The target was a GNAT family acetyltransferase from Bacillaceae: MEVKSARLKLFPVTLDLAQTLMKNSLAFYYKFQLPWNKNWPHDGLRALLPMYAERLENNPEELGFGPWVIIDLEEEHVIGDIGFKGLPDEDGNIEVGYHIVASERNFGFASEAVDALCQWAFRQENVKGIEAQCDKGNIPSQKVLINNGFNHTGRSQDILVFKKDKTPKDHKQNTFHEGI

The starting binder was a nanobody, numbered here sequentially along its chain: EVQLVESGGGLVQPGGSLRLSCAASGFSISSRAMSWVRQAPGKGLEWIGRISSGGSTEYNPSLKSLVTISRDNSKNTLYLQMNSLRAEDTATYYCARSRDLLRKDSLPYWWLDYWGQGTTVTVSS

Predicted starting complex, target first:
């Protein structure tokens, strides 16, 4: 299972990869022959991995609806991670999040990854909508969501909630938006 | 500046109980979900649970019977109550700031943006 865009390769964290990252993140870099990046995986992802691995063992269908690794296609180095916070609910909604390593920010990678993974998600049989949360002060991430067709749908204190609904145009999108 | 400072760790006998504290500054803990995470010696990070901005809690199923998360908004302080402690609960315990989940049973992914330095719990006879 793999998703590509103009500059990026995305692949889900499999059970084997989760176990590798939990044991020794350097083993991931060795196995994939990638330049080491001390800033990935970040502590939030590392804290998730034991629960995610257990859920995958109990329900292999969750593969693709958890974390994905983002890799630069041409230079083959880690850009960050993106993915979902579980299987679609009864209404067909999932929630997306992403983290771009600091040195890779401001090159449009977040927007490109969100576009590519959302297109993949809407091709899945049970996905009708994709939600996201964003801090009110995180203007760059708000722009990423808006430029990817998410609409502001709610607010809880200083957190904004966005949603993108499935449309015929979500089948394929140009990841090189001219930016806004 | 956002800061989180854990305290209350120490040596405890097996079967004992301990309450950890996390003093927050730079934001109101009632405005955010808050999480506890631990790391046993030589092991990876393990998410324990969270309390939402509205006060509801969710726990790692493997730890659910052992822990209770609470807070005191007037003191801007998060708590972790641990009971019936075992040697395998020996770890460094961290609090971290997180986000509310949009749905129950969501993976607690990508939102632990500030972490404390941790407090160490040793369970030994």
């Amino acid at each position: 299972m793999e998703v590509k865009s103009a500059r990026l390769k995305l692949f889900p964290v499999t059970l084997d990869l989760a176990q590798t990252l939990m044991k020794n993140s350097l083993a991931f870099y060795y196995k994939f022959q990638l330049p080491w990046n001390k800033n990935w995986p970040h502590d939030g992802l590392r804290a998730l991995l034991p629960m995610y691995a257990e859920r995958l063992e109990n329900n292999p269908e969750e593969l693709g609806f958890g974390p994905w690794v983002i890799i630069d296609l041409e230079e083959e180095h880690v850009i960050g991670d993106i993915g979902f916070k579980g299987l679609p609910d009864e209404d067909g909604n999932i929630e997306v999040g992403y983290h771009i390593v600091a040195s890779e920010r401001n090159f449009g990678f977040a927007s490109e990854a969100v576009d590519a993974l959302c297109q993949w998600a809407f091709r899945q049989e049970n996905v009708k909508g994709i939600e996201a949360q964003c801090d009110k002060g995180n203007i760059p991430s708000q722009k990423v969501l808006i430029n990817n067709g998410f609409n502001h749908t709610g607010r809880s204190q200083d957190i904004l909630v966005f949603k993108k609904d499935k449309t015929p145009k979500d089948h394929k999108q140009n990841t090189f938006h001219e930016g806004i | 500046e956002v800061q989180l400072v854990e305290s209350g760790g120490g040596l405890v006998q097996p079967g004992g109980s301990l309450r950890l504290s996390c003093a927050a500054s730079g934001f109101s803990i009632s405005s955010r979900a808050m999480s506890w995470v631990r790391q046993a010696p030589g092991k990876g990070l393990e998410w324990i649970g969270r309390i939402s901005s509205g006060g509801s809690t969710e726990y790692n199923p493997s730890l659910k019977s052992l822990v209770t998360i609470s807070r005191d908004n007037s003191k801007n302080t998060l708590y972790l109550q641990m009971n019936s402690l075992r040697a395998e609960d020996t770890a460094t315990y961290y609090c971290a700031r997180s986000r509310d989940l949009l749905r129950k049973d969501s993976l607690p992914y990508w939102w632990l943006d500030y972490w404390g330095q941790g407090t160490t719990v040793t369970v030994s006879s």

All structures and outcomes below were computed, and none was measured.

For the first variant, R32S+L107I, predicted binding weakened relative to the starting design, which remained the template (the best design so far). Binder R32, in CDR1, had formed a salt bridge with target D135 and rested against I159, whereas serine made no lasting contact. In CDR3, isoleucine at 107 kept the backbone hydrogen bond to target K85 and reached G86, but lost L48 and Y52. Either substitution could have been responsible.

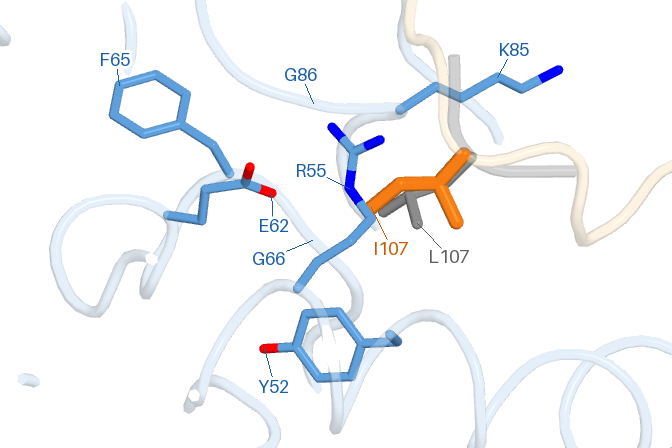
L107I is shown with the old side chain in gray, the new one in orange and target residues, including Y52, R55 and K85, in blue. Only one of the repeated predictions is pictured each time, with dashes for its possible hydrogen bonds; some don't hold up in repeat predictions, and the text doesn't count them.

The R99V+W111Q variant showed better predicted binding and became the template. Valine at CDR3 position 99 gave up arginine's salt bridge to target D135 and hydrogen bond to the Q133 backbone, lying against Q133 and I159. Binder W111 had lacked a steady partner, while glutamine hydrogen-bonded to target K85 and the Q133 backbone. The new contacts may have outweighed those lost, although neither substitution was tested alone.

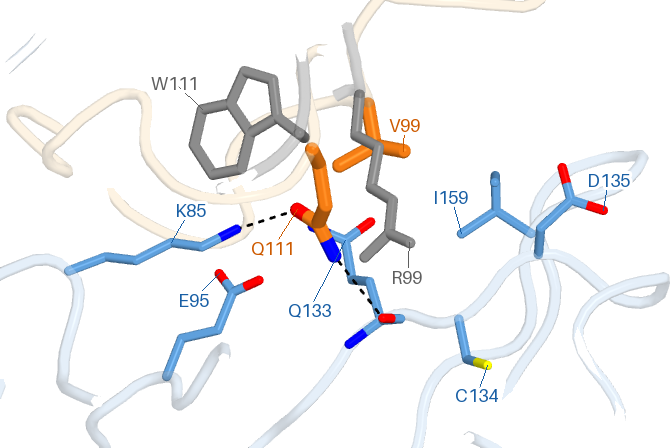
R99V+W111Q is shown with target K85, Q133, D135 and I159.

The binder bearing R32G+D100Y was predicted to underperform the template by a wide margin. Binder R32 had paired with target D135, and the backbone of D100, in CDR3, had bonded to target Q133. The variant could not be placed reliably on the target, so lost charge pairing and crowding by tyrosine remained only possible explanations.

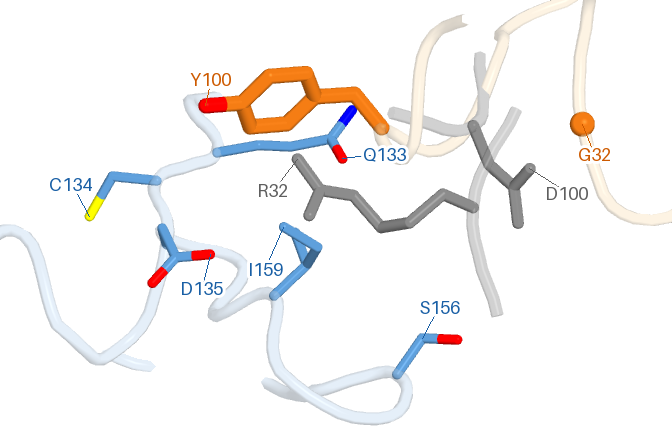
R32G+D100Y is shown with target Q133, D135 and I159.

Following Y109P, predicted affinity increased over the template, and the substitution was carried forward. This CDR3 tyrosine had touched target L45, L48 and P67 and hydrogen-bonded to D81, yet proline made no persistent contact. Its neighbours gained instead: binder S106 met target K85, and binder W110 met target G44 and L45, although binder R103 and D105 lost contacts. Proline restricts the backbone and may have favored a better-fitting loop shape.

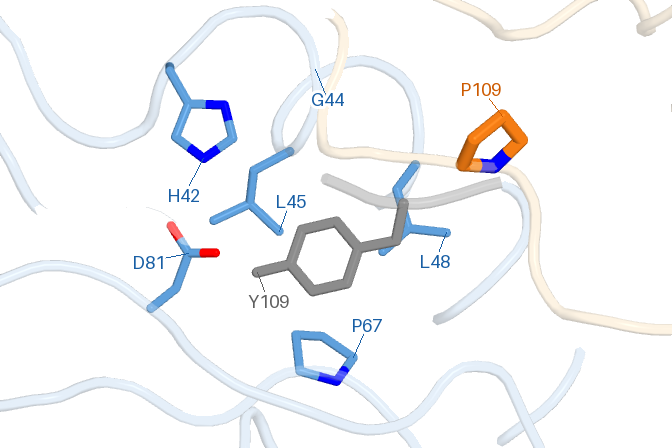
Y109P is shown with target L45, L48, P67 and D81.

With D100Q, computed binding weakened relative to the new template. There, binder D100 formed a salt bridge with target K85 and lay against Q133, close to the like-charged E95. Glutamine only grazed these residues, suggesting that attraction to the lysine was worth more than relief from the nearby glutamate.

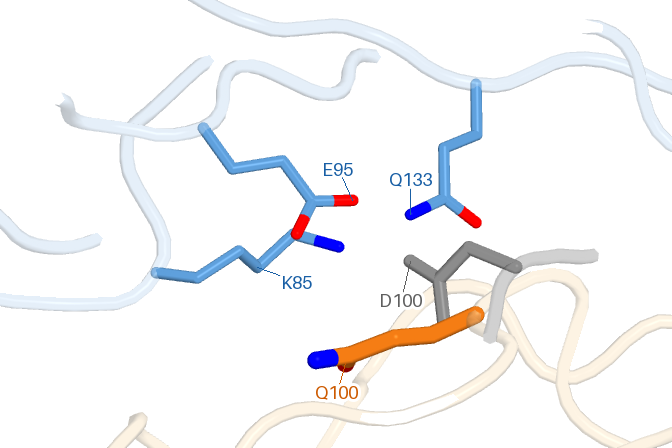
D100Q is shown with target K85, E95 and Q133.

The L102P variant showed essentially unchanged predicted binding and was not retained. In this template the CDR3 leucine only brushed target Q133, so little was apparently lost when proline made no steady contact. Binder D105 also regained a backbone hydrogen bond to target R55, without evident net benefit.

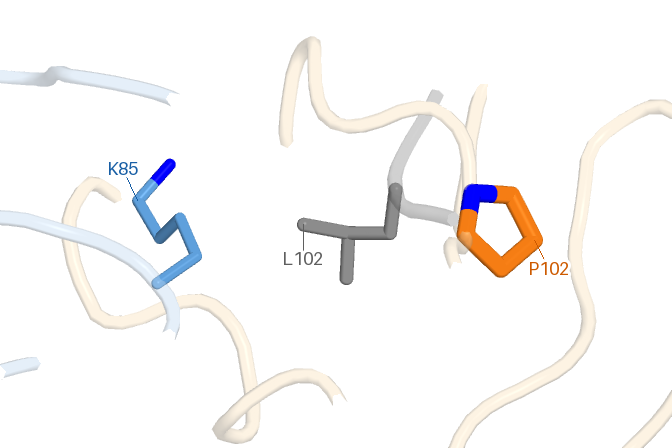
L102P is shown with target K85.

The binder bearing P108F underperformed the template in the predictions. The CDR3 proline had sat against L48 and M51 on a target helix, and phenylalanine held neither. Binder P109 picked up target L48, but framework residues W47 and P61 lost contacts with target A47 and M51, respectively. The larger ring probably could not fit where proline had.

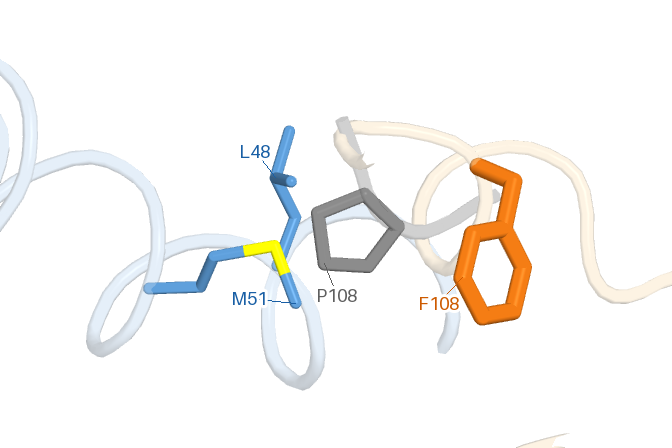
P108F is shown with target L48 and M51.

Predicted affinity fell far below that of the template following W110K. This CDR3 tryptophan had contacted target G44, L45, L48, P67, G83, F84 and K85 while hydrogen-bonding to D81. No dependable arrangement emerged for the variant. Lysine could in principle pair with the aspartate, but presumably could not replace a broad aromatic ring on this largely nonpolar surface.

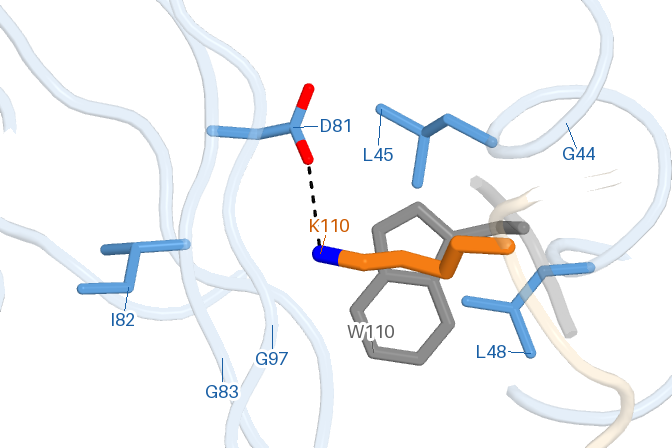
W110K is shown with target G44, L45, L48, D81 and G83.

For S30R+L112G, modelled binding weakened greatly relative to the template. The backbone of binder S30, in CDR1, had bonded to target Q157, and L112, in CDR3, had covered target G44. Glycine would remove that cover and loosen the loop, but the modelled complex was too uncertain to interpret, and the substitutions were not tested separately.

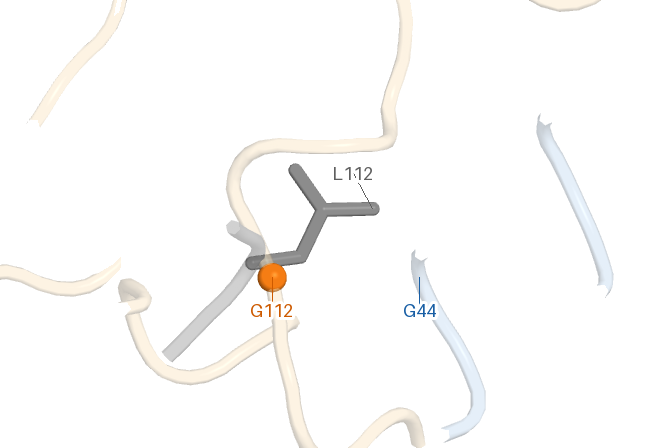
L112G is shown with target G44.

The L107T variant showed much poorer predicted binding than the template. Leucine had spanned target L48, Y52, R55, K85 and G86, with a backbone hydrogen bond to K85. Threonine merely touched K85, and the binder shifted on the target. A short, polar side chain seemed unable to fill this site, and its branching near the backbone was shared with the isoleucine tried earlier.

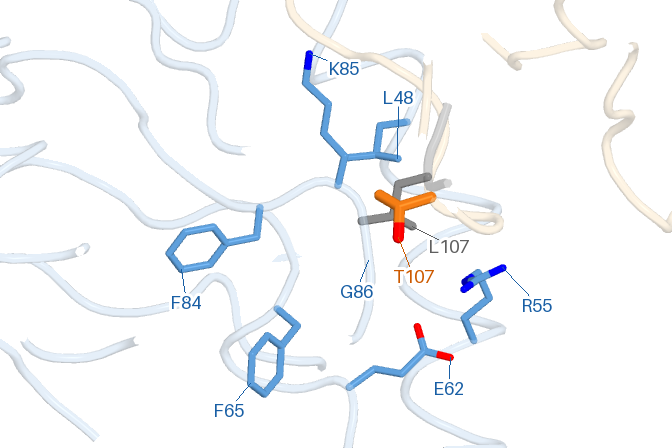
L107T is shown with target L48, R55, K85 and G86.

The binder bearing W110M was predicted to fall far short of the template. Methionine touched target P67, I82 and G83 and formed a backbone hydrogen bond with target L45, but lost the bond to D81 and much of the ring's packing. Framework contacts also rearranged. Hydrophobicity alone therefore appeared insufficient at this position.

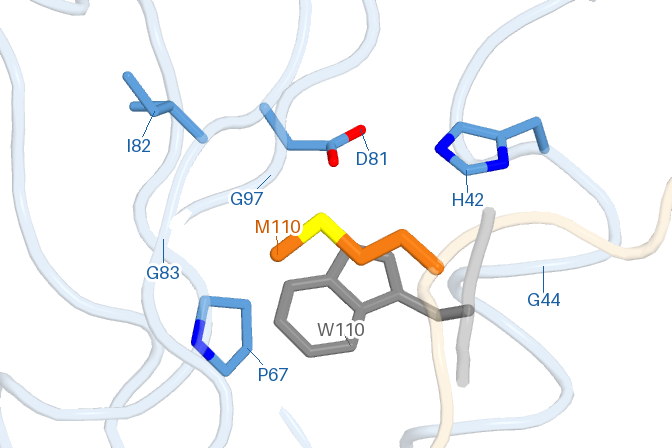
W110M is shown with target P67, D81, I82 and G83.

Following P108A, computed affinity decreased sharply against the template. Alanine scarcely reached target L48 and M51, and binder S30 lost its bond to target Q157. Since both a larger and a smaller residue had fared worse, proline probably supplied a close fit together with a useful backbone constraint.

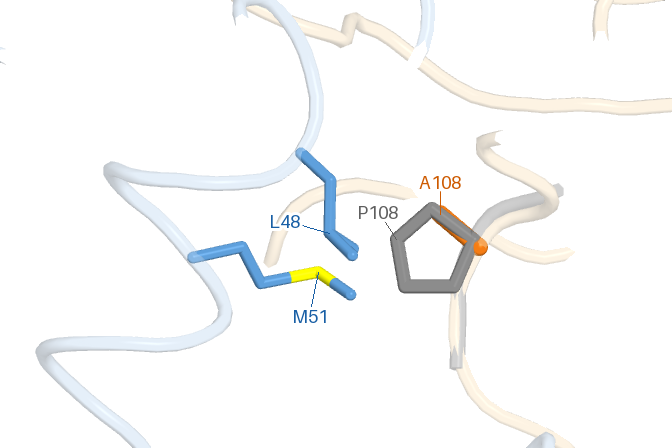
P108A is shown with target L48 and M51.

With L107W, predicted binding improved, and this variant became the template. Tryptophan kept leucine's contacts with target Y52, R55 and K85, including the backbone bond. It gave up L48 and G86 but extended to E62 and G66 and hydrogen-bonded to the F65 backbone. The indole thus seemed to fill more of the site while offering a hydrogen-bond donor that leucine's side chain lacks.

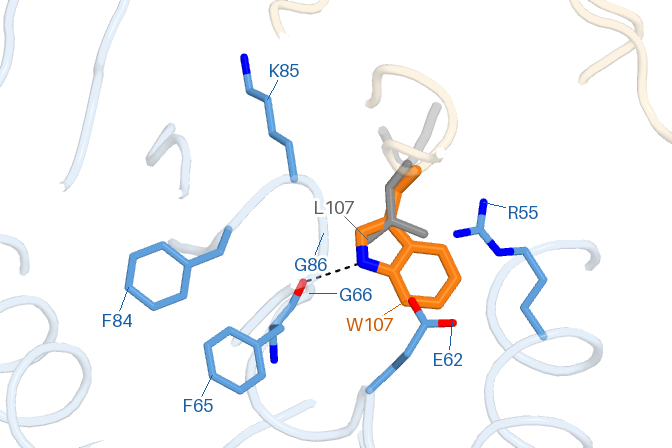
L107W is shown with target R55, E62, F65, G66 and K85.

The W110M variant, now made alongside W107, showed poorer predicted binding than its template. Methionine retained only target L48 and P67, losing G44, L45, G83 and the hydrogen bond to D81. Binder W107 gained target L48 and G86, which may explain why the penalty was milder than before.

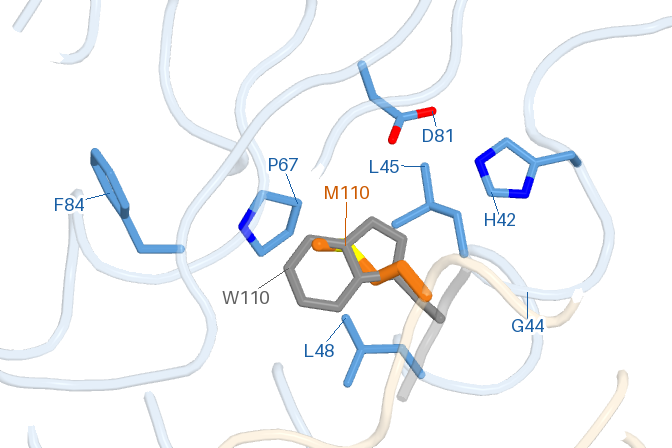
W110M is shown with target G44, L45, L48, P67 and D81.

The binder bearing W110T was predicted to underperform the template. Threonine stayed against target G44, L45 and L48 but no longer reached P67, G83 or D81. Like methionine, it apparently covered only part of the surface that tryptophan bridged.

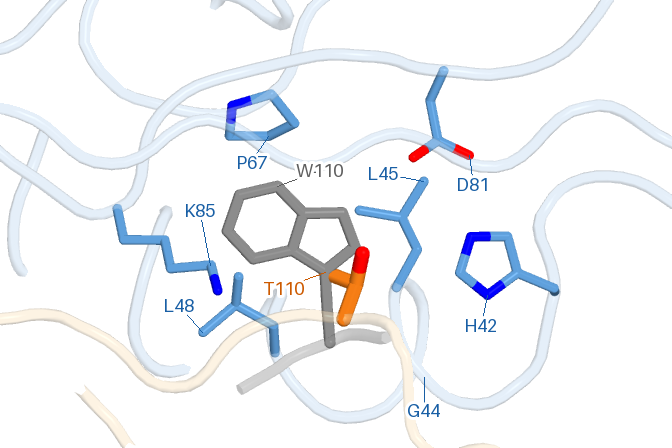
W110T is shown with target G44, L45, L48, P67 and D81.

The best design overall carried R99V+L107W+Y109P+W111Q and was predicted to bind far better than the starting design, with a confidently modelled interface: EVQLVESGGGLVQPGGSLRLSCAASGFSISSRAMSWVRQAPGKGLEWIGRISSGGSTEYNPSLKSLVTISRDNSKNTLYLQMNSLRAEDTATYYCARSVDLLRKDSWPPWQLDYWGQGTTVTVSS

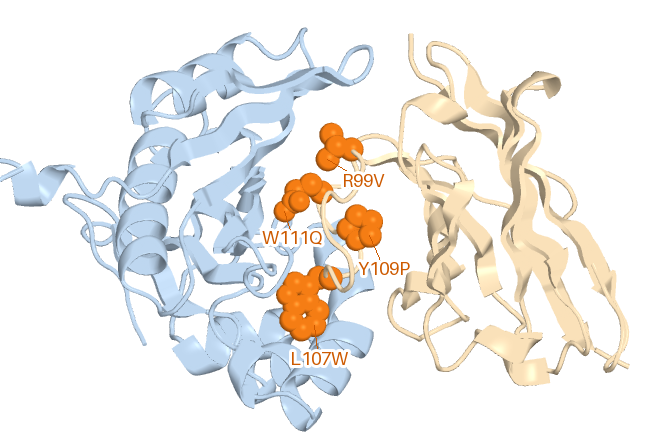
The final complex is shown with the target in pale blue, the binder in pale orange and the side chains that differ from the start as orange spheres.

Against this target, the predictions favored an interface carried by CDR3 positions 107 to 110. They preferred tryptophan at 107, reaching the target F65 backbone; proline at 108, against target L48 and M51; proline over tyrosine at 109, probably for loop shape; and tryptophan at 110, combining broad packing with a hydrogen bond to target D81. Aspartate was preferred at 100, while valine at 99 and glutamine at 111 were supported only as a pair. Binder R32 and L112 were changed only alongside other residues, so the case for keeping them was less certain, and position 102 tolerated proline. The predictions argued against side chains branched near the backbone at 107, either enlarging or shrinking residue 108, removing the charge at 100, and exchanging the aromatic ring at 110 for a flexible, small or charged side chain.